# Designing a minibinder for a bacterial protein-tyrosine-phosphatase

The target is a bacterial protein-tyrosine-phosphatase: MTFSVLMVCTGNICRSPMAEGFLRHRLPPFLQSEVTVRSAGTHGLHGNRAEPLAVRAASAHGVDISDHRARILDASLIRSADLVLAMERYHLDKINDLLFFRCKYALLLGKFDERREIPEIEDPYGLAFDAYQTCANEITACMPGLIDYIRQKVRAKSS

The starting binder: GLSKEEKRKKQKELQFVLIDLEWIKNELEEDVEKGKLFFKNKEEAIIIIDEIMELMKKIRHILKQ

Computed backbone of the complex, before any changes:
């Protein structure tokens, strides 16, 4: 069984596809066979590709998300994950609503960048490209701390 | 004018409206493609799809200001 990470945003067409791609891209080789990464949206636009500007922003970070297809978040996806990473607090509220419990393994992605004062990552949807660039930069900044956290959790799980 | 927080709230509301409009547009497009229409004919559905797209363009224009 692999350690499963679920990225959650609203539409699953901007933030969470980028976060999924960036984590998958940056995982070190010794974790790649032990960690799976997926994404979904609280109001997921089932079947949609990632927004063109999100694809462009991800490409600037060396990551290709053009094959992404949006999906709707449900309780089954949450229960099958070992770690759930949300962009905003209201996503955490929706996760808890879907489970009827407080999800103890759901965290804000932004907390993994210790330099951030506000842990929420704003939605770029409908905005100009510079908002997508900002979003991609903010998500990338979270990856080192997130990967360290995942490594610790994978080691603890296999003990 | 609106405060910074009030502007952020309105922006978020419009982003949700865009998501809902995209959802409705996708369902209508699928209905047209598969012939499973709530409307009596394809022309009515296509007109509504076009109107949704125009509204989404206006909302995107507001958001980029």
């Amino acid at each position: 069984m692999t350690f499963s990470v679920l990225m959650v945003c609203t539409g699953n067409i901007c933030r969470s596809p980028m976060a999924e791609g960036f984590l998958r891209h940056r995982l070190p080789p010794f974790l790649q066979s032990e960690v799976t990464v997926r994404s979904a949206g609280t109001h997921g636009l089932h079947g949609n590709r990632a927004e063109p500007l999100a694809v462009r922003a991800a490409s600037a970070h060396g990551v290709d998300i053009s094959d992404h297809r949006a999906r709707i978040l449900d309780a089954s996806l949450i229960r099958s994950a070992d770690l759930v990473l949300a962009m905003e607090r209201y996503h955490l509220d929706k996760i808890n609503d879907l489970l009827f419990f407080r999800c103890k393994y759901a965290l804000l992605l932004g907390k993994f960048d210790e330099r951030r004062e506000i842990p929420e990552i704003e939605d770029p949807y409908g905005l100009a490209f510079d908002a997508y660039q900002t979003c991609a930069n903010e998500i990338t900044a979270c990856m080192p701390g997130l990967i360290d956290y995942i490594r610790q959790k994978v080691r603890a799980k296999s003990s | 004018g609106l405060s910074k927080e009030e502007k952020r709230k309105k922006q978020k509301e419009l982003q949700f409206v865009l998501i809902d409009l995209e959802w409705i547009k996708n369902e209508l497009e699928e209905d047209v493609e598969k012939g499973k229409l709530f409307f009596k004919n394809k022309e009515e559905a296509i007109i509504i799809i076009d109107e949704i797209m125009e509204l989404m363009k206006k909302i995107r224009h507001i958001l980029k200001q």

No experiments stand behind these structures or binding outcomes; all are computed predictions.

## The two helices and the target's 122–128 loop

Q: Does the mutant with E22→R and K64→L retain, exceed or fall short of the predicted binding of the parent, the best design so far?

A: It falls far short. In the parent, E22 on the binder's first helix rests against target L45 and hydrogen-bonds to N48, while K64 on the second helix lies against target L127. The mutant finds no reliable placement, and this pairing cannot assign the blame.

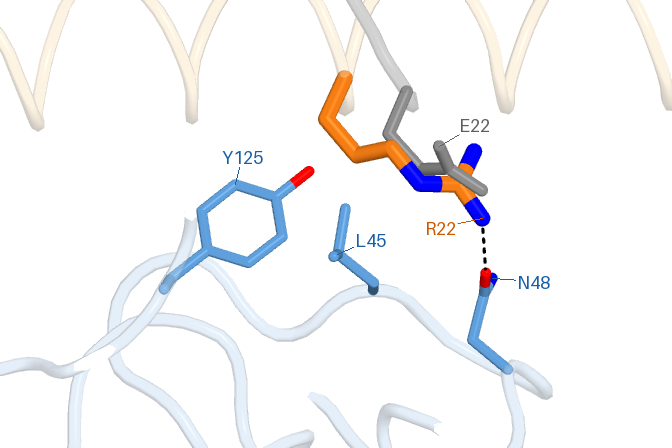
Binder E22→R near target L45, N48 and Y125, with the old side chain gray, the new one orange and target residues blue. Each close-up shows one of several predicted models, with close polar atoms joined by dashes; only those that persist from model to model count as bonds in the text.

Q: What do R8→N and F16→I together do to predicted binding?

A: They weaken it. Both sit on the first helix. Binder R8 forms a salt bridge with target E122, which the short, neutral asparagine hardly reaches. Binder F16 covers target T10 and Y90, whereas isoleucine keeps no lasting contact. Either loss could matter.

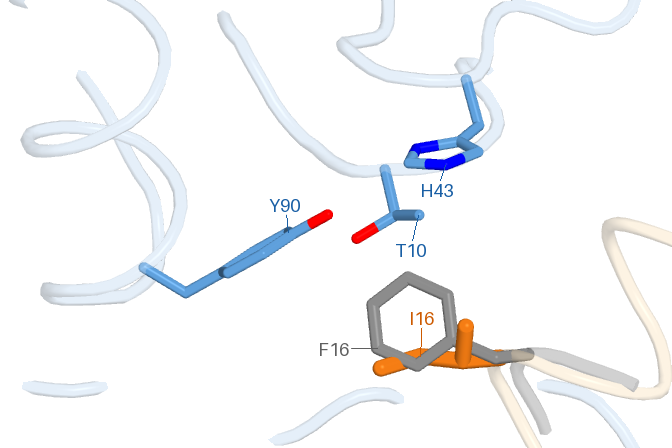
Binder F16→I near target T10, H43 and Y90.

Q: How would K10→L change the modelled interaction?

A: It would weaken it greatly. Binder K10, on the first helix, has no consistent contact with the target, yet the leucine mutant cannot be placed with confidence. The contacts do not explain this.

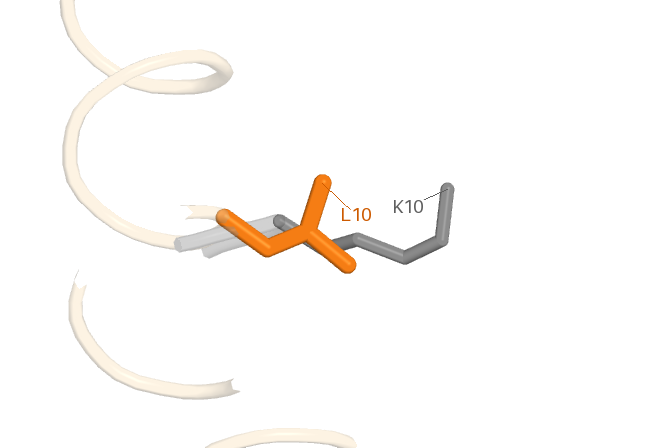
Binder K10→L, with no target residue close enough to draw.

Q: Does R60→K damage predicted binding?

A: It doesn't; binding improves, and this mutant becomes the parent. On the binder's second helix, arginine grazes target Y125 and G126, while lysine grazes E51 and G126. A positive charge near acidic E51 may help, but such faint contacts are thin evidence.

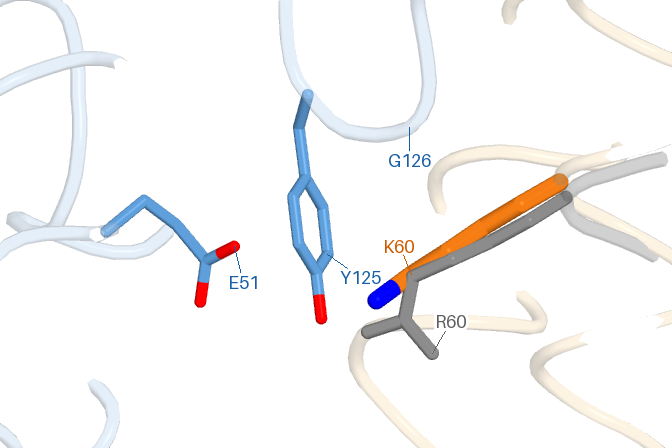
Binder R60→K near target E51, Y125 and G126.

Q: Could you check whether L18→K gives the target a stronger predicted partner than the parent?

A: No, a much weaker one. Binder L18, on the first helix, lies against the ring of target Y125. With lysine, no dependable complex emerges, probably because a charged group suits this nonpolar contact poorly.

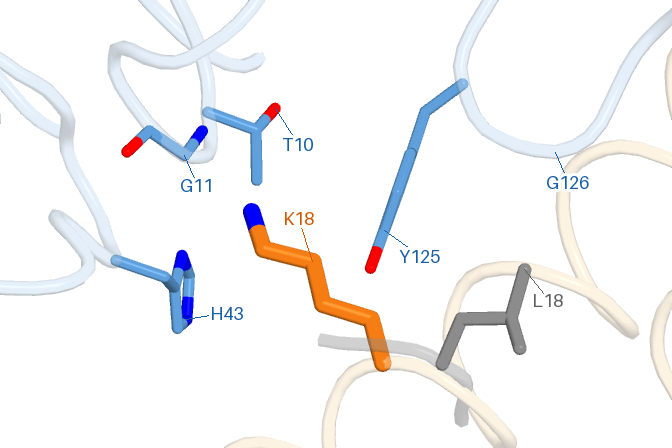
Binder L18→K, overlaid on the parent's pose, near target T10, G11, H43, Y125 and G126.

Q: Is the mutant with Q11→H and L63→M predicted to be better, worse or tied?

A: Tied, so the parent stays. Histidine on the binder's first helix meets target L127 as glutamine does, and methionine on the second keeps leucine's contacts with target G126 and L127. Similar bulk seems enough to cover this patch.

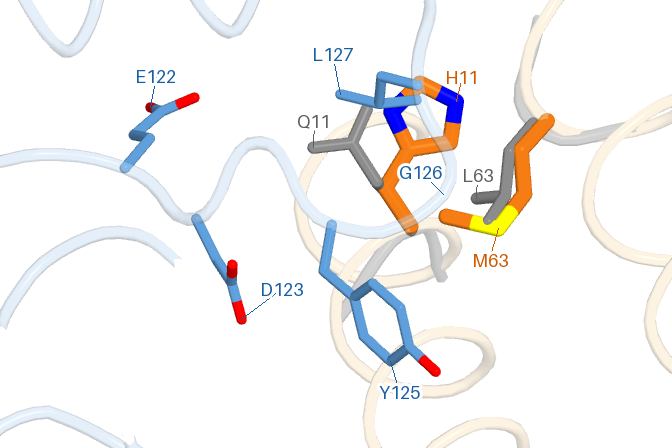
Binder Q11→H and L63→M near target E122, D123, Y125, G126 and L127.

## The second helix and the target's acidic edge

Q: Does the E44→K mutant retain, exceed or fall short of the parent's predicted binding?

A: It retains it, and the parent is unchanged. Neither side chain at this position on the binder's second helix holds on to the target, which may be why reversing the charge matters so little.

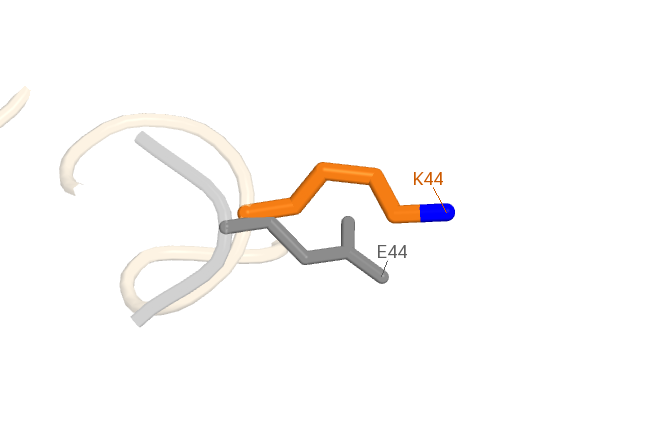
Binder E44→K, with no target residue close enough to draw.

Q: What does K64→L alone do to predicted binding?

A: It weakens it. Binder K64 lies against target L127, and leucine keeps that contact while adding A128. Extra nonpolar contact is therefore no guarantee of a gain. This end of the helix may prefer a long, positively charged side chain.

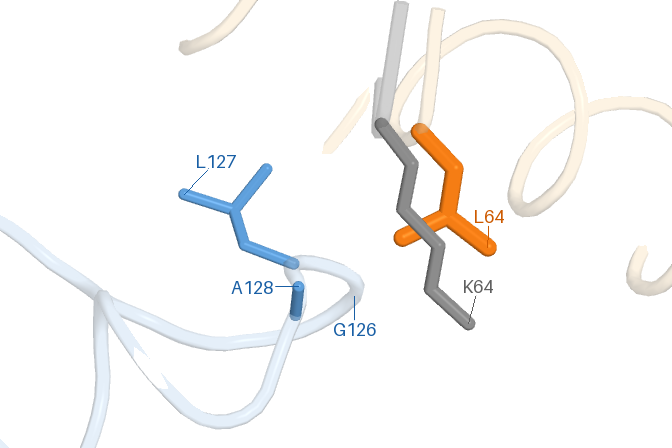
Binder K64→L near target G126, L127 and A128.

Q: How would K12→E change the modelled interaction?

A: It would weaken it. Binder K12, on the first helix, forms a salt bridge with target E88, and the swap puts two negative charges together instead. Binder I19 and D20 gain contacts with target H43, but these apparently cannot offset the lost attraction and likely repulsion.

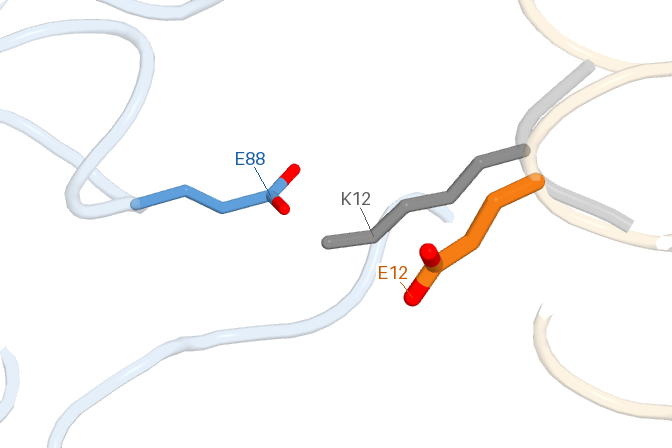
Binder K12→E near target E88.

## The middle of the first helix and the connecting loop

Q: Does F16→L damage predicted binding?

A: It doesn't; binding is stable, and the parent stays. Binder F16 touches target T10, H43 and Y90, while leucine only brushes T10. The ring thus seems dispensable. That casts suspicion on R8→N in the earlier pair, although isoleucine need not behave like leucine.

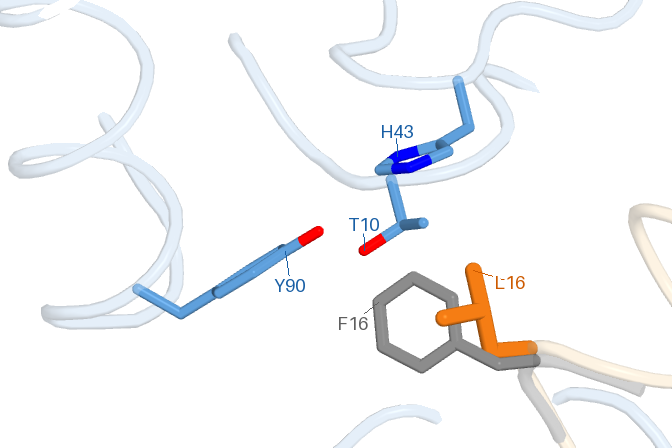
Binder F16→L near target T10, H43 and Y90.

Q: Would I19→Y with K64→R give the target a stronger predicted partner?

A: Yes, a stronger one, and both swaps pass into the new parent. Binder I19 touches target T10, L45 and Y125. Tyrosine keeps these, reaches G11, I13, H43 and D123 too, and hydrogen-bonds to D123. Its ring appears to fill the space between the target's loops while supplying a polar tip.

At binder position 64, arginine keeps lysine's contact with target L127, adds A128, and hydrogen-bonds to the backbone of G126 and L127, something leucine's side chain cannot do. Neither swap is tested alone, so the gain belongs to the pair.

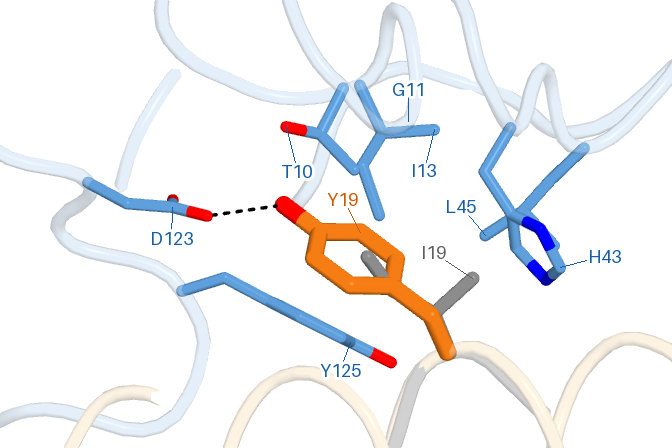
Binder I19→Y near target T10, G11, I13, H43, L45, D123 and Y125.

Q: Is the mutant with E22→N and L37→A predicted to be better, worse or tied?

A: Far worse. In the parent, binder E22 meets target L45 and N48, while L37, in the binder's connecting loop, has no regular target contact. The mutant yields no trustworthy arrangement, so contacts cannot separate the swaps.

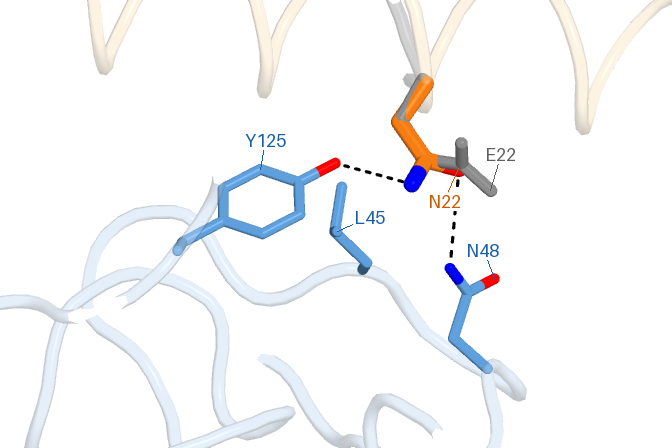
Binder E22→N near target L45, N48 and Y125.

Q: Does E22→N alone retain, exceed or fall short of the parent's predicted binding?

A: It retains it, without replacing the parent. Asparagine keeps the contact with target L45 and the hydrogen bond to N48, and adds another to Y125. Negative charge seems unnecessary here. The previous loss therefore points to L37→A, alone or in combination.

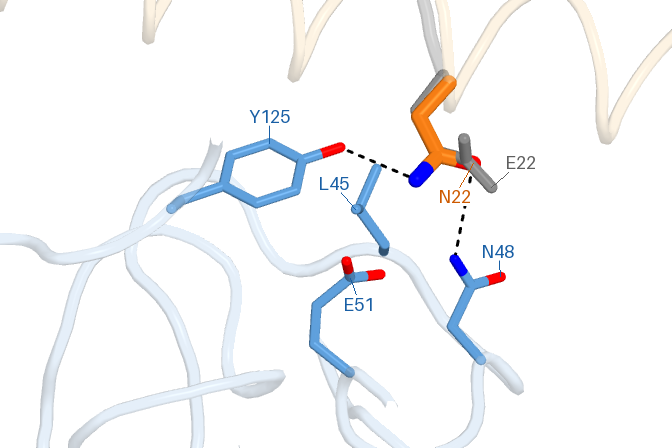
Binder E22→N near target L45, N48, E51 and Y125.

Q: What do E22→N and E33→K together do to predicted binding?

A: Nothing notable; binding holds steady and the parent remains. Binder N22 again touches target L45 and hydrogen-bonds to N48 and Y125. Position 33, late in the binder's first helix, stays out of steady contact with either charge.

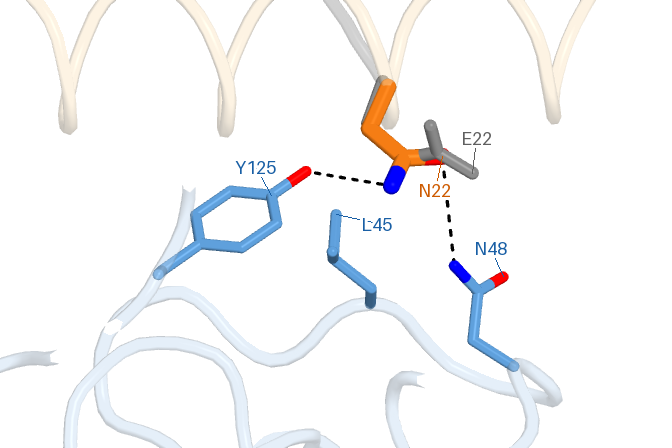
Binder E22→N near target L45, N48 and Y125.

Q: How would E22→N with F39→L change the modelled interaction?

A: It would weaken it sharply. Binder F39 sits in the connecting loop with no persistent target contact, yet the mutant has no convincing binding position. Since E22→N alone preserves the contacts with target L45 and N48, suspicion falls on the loop swap.

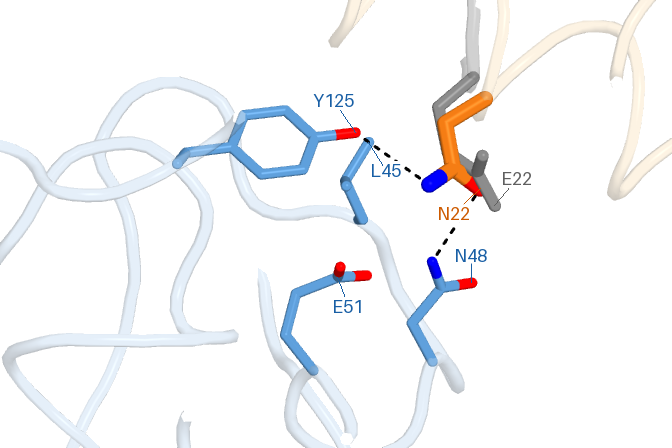
Binder E22→N near target L45, N48, E51 and Y125.

Q: Does D20→E damage predicted binding?

A: It doesn't; binding is stable, and the parent is kept. Either acid on the binder's first helix hydrogen-bonds to target H43, so the extra length seems tolerable. Binder F16 loses its contact with target T10 at no evident cost.

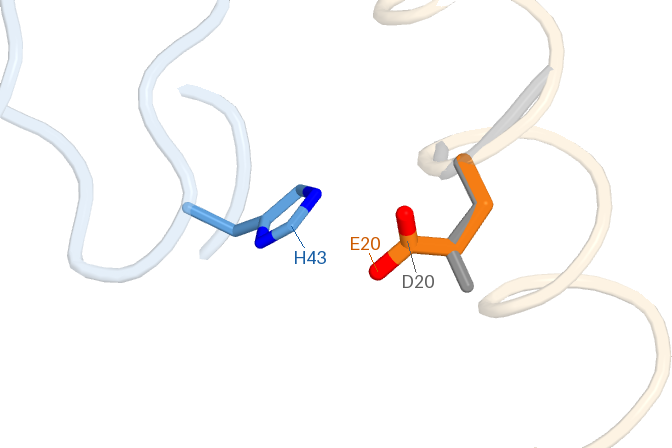
Binder D20→E near target H43.

## Contacts around target L127

Q: Could you check whether Q11→Y with E22→I makes a stronger predicted partner?

A: No, a far weaker one. Binder Q11 lies against target L127, and binder E22 meets target L45 and N48. Tyrosine adds bulk, while isoleucine's side chain cannot hydrogen-bond to N48. Either could hurt, but no reliable complex is available to show which.

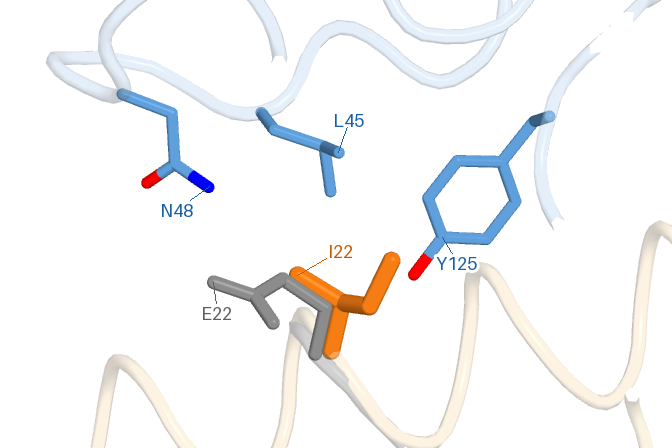
Binder E22→I near target L45, N48 and Y125.

Q: Is the Q11→G mutant predicted to be better, worse or tied?

A: Far worse. Glycine removes the side chain that meets target L127, and the binder's placement becomes uncertain. Glycine also tends to loosen helices, so lost contact and a less stable first helix are both plausible causes.

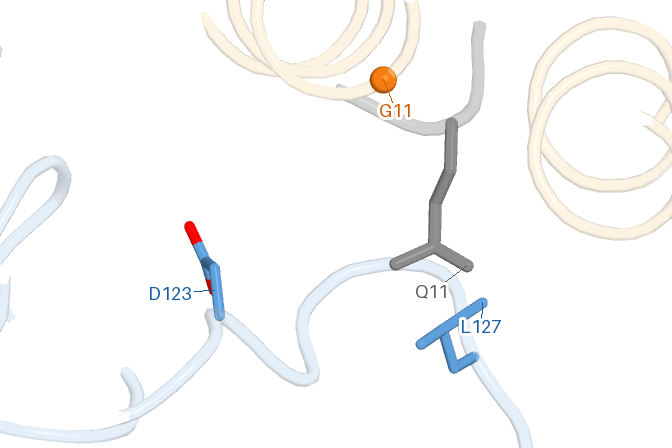
Binder Q11→G near target D123 and L127.

Q: Does F39→L alone retain, exceed or fall short of the parent's predicted binding?

A: It falls far short. Neither residue at binder position 39 steadily touches the target, but contacts shift elsewhere. Binder Q11 loses target L127, and binder L63 loses both G126 and L127, while binder K57 and K60 settle against G126. The phenylalanine may help hold the helices in position from a distance.

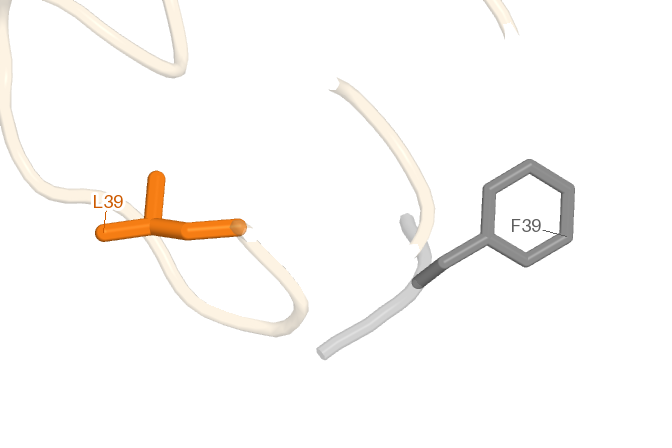
Binder F39→L, with the parent overlaid on the mutant's pose and no target residue close enough to draw.

## The whole interface

The best design carries R60→K, I19→Y and K64→R. It has a confidently modelled interface and is predicted to bind far better than the start.

Its sequence: GLSKEEKRKKQKELQFVLYDLEWIKNELEEDVEKGKLFFKNKEEAIIIIDEIMELMKKIKHILRQ

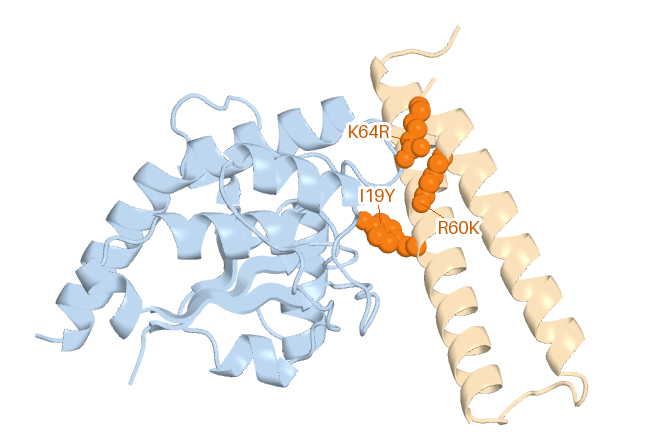
The final complex, with the target pale blue, the binder pale orange and side chains that differ from the start as orange spheres.

The predictions favor a first helix that sets tyrosine at binder position 19 among the target's loops, with its hydroxyl reaching target D123. Beside it, nonpolar L18 covers target Y125, and Q15 hydrogen-bonds to the backbone of target D123 and Y125. Positive side chains at binder positions 8 and 12 complement target E122 and E88.

Around target L127, the models favor moderate bulk at binder positions 11 and 63, with arginine at 64 reaching the target's backbone. Lysine is preferred to arginine at 60. There is more latitude at binder position 16 (phenylalanine or leucine), at 20 (either acid, facing target H43) and at 22 (glutamate or asparagine, facing target N48).

On the binder, the predictions argue against glycine at 11, negative charge at 12, lysine at 18 and leucine at 64. They also favor keeping K10, F39 and probably L37, since a residue can matter without touching the target.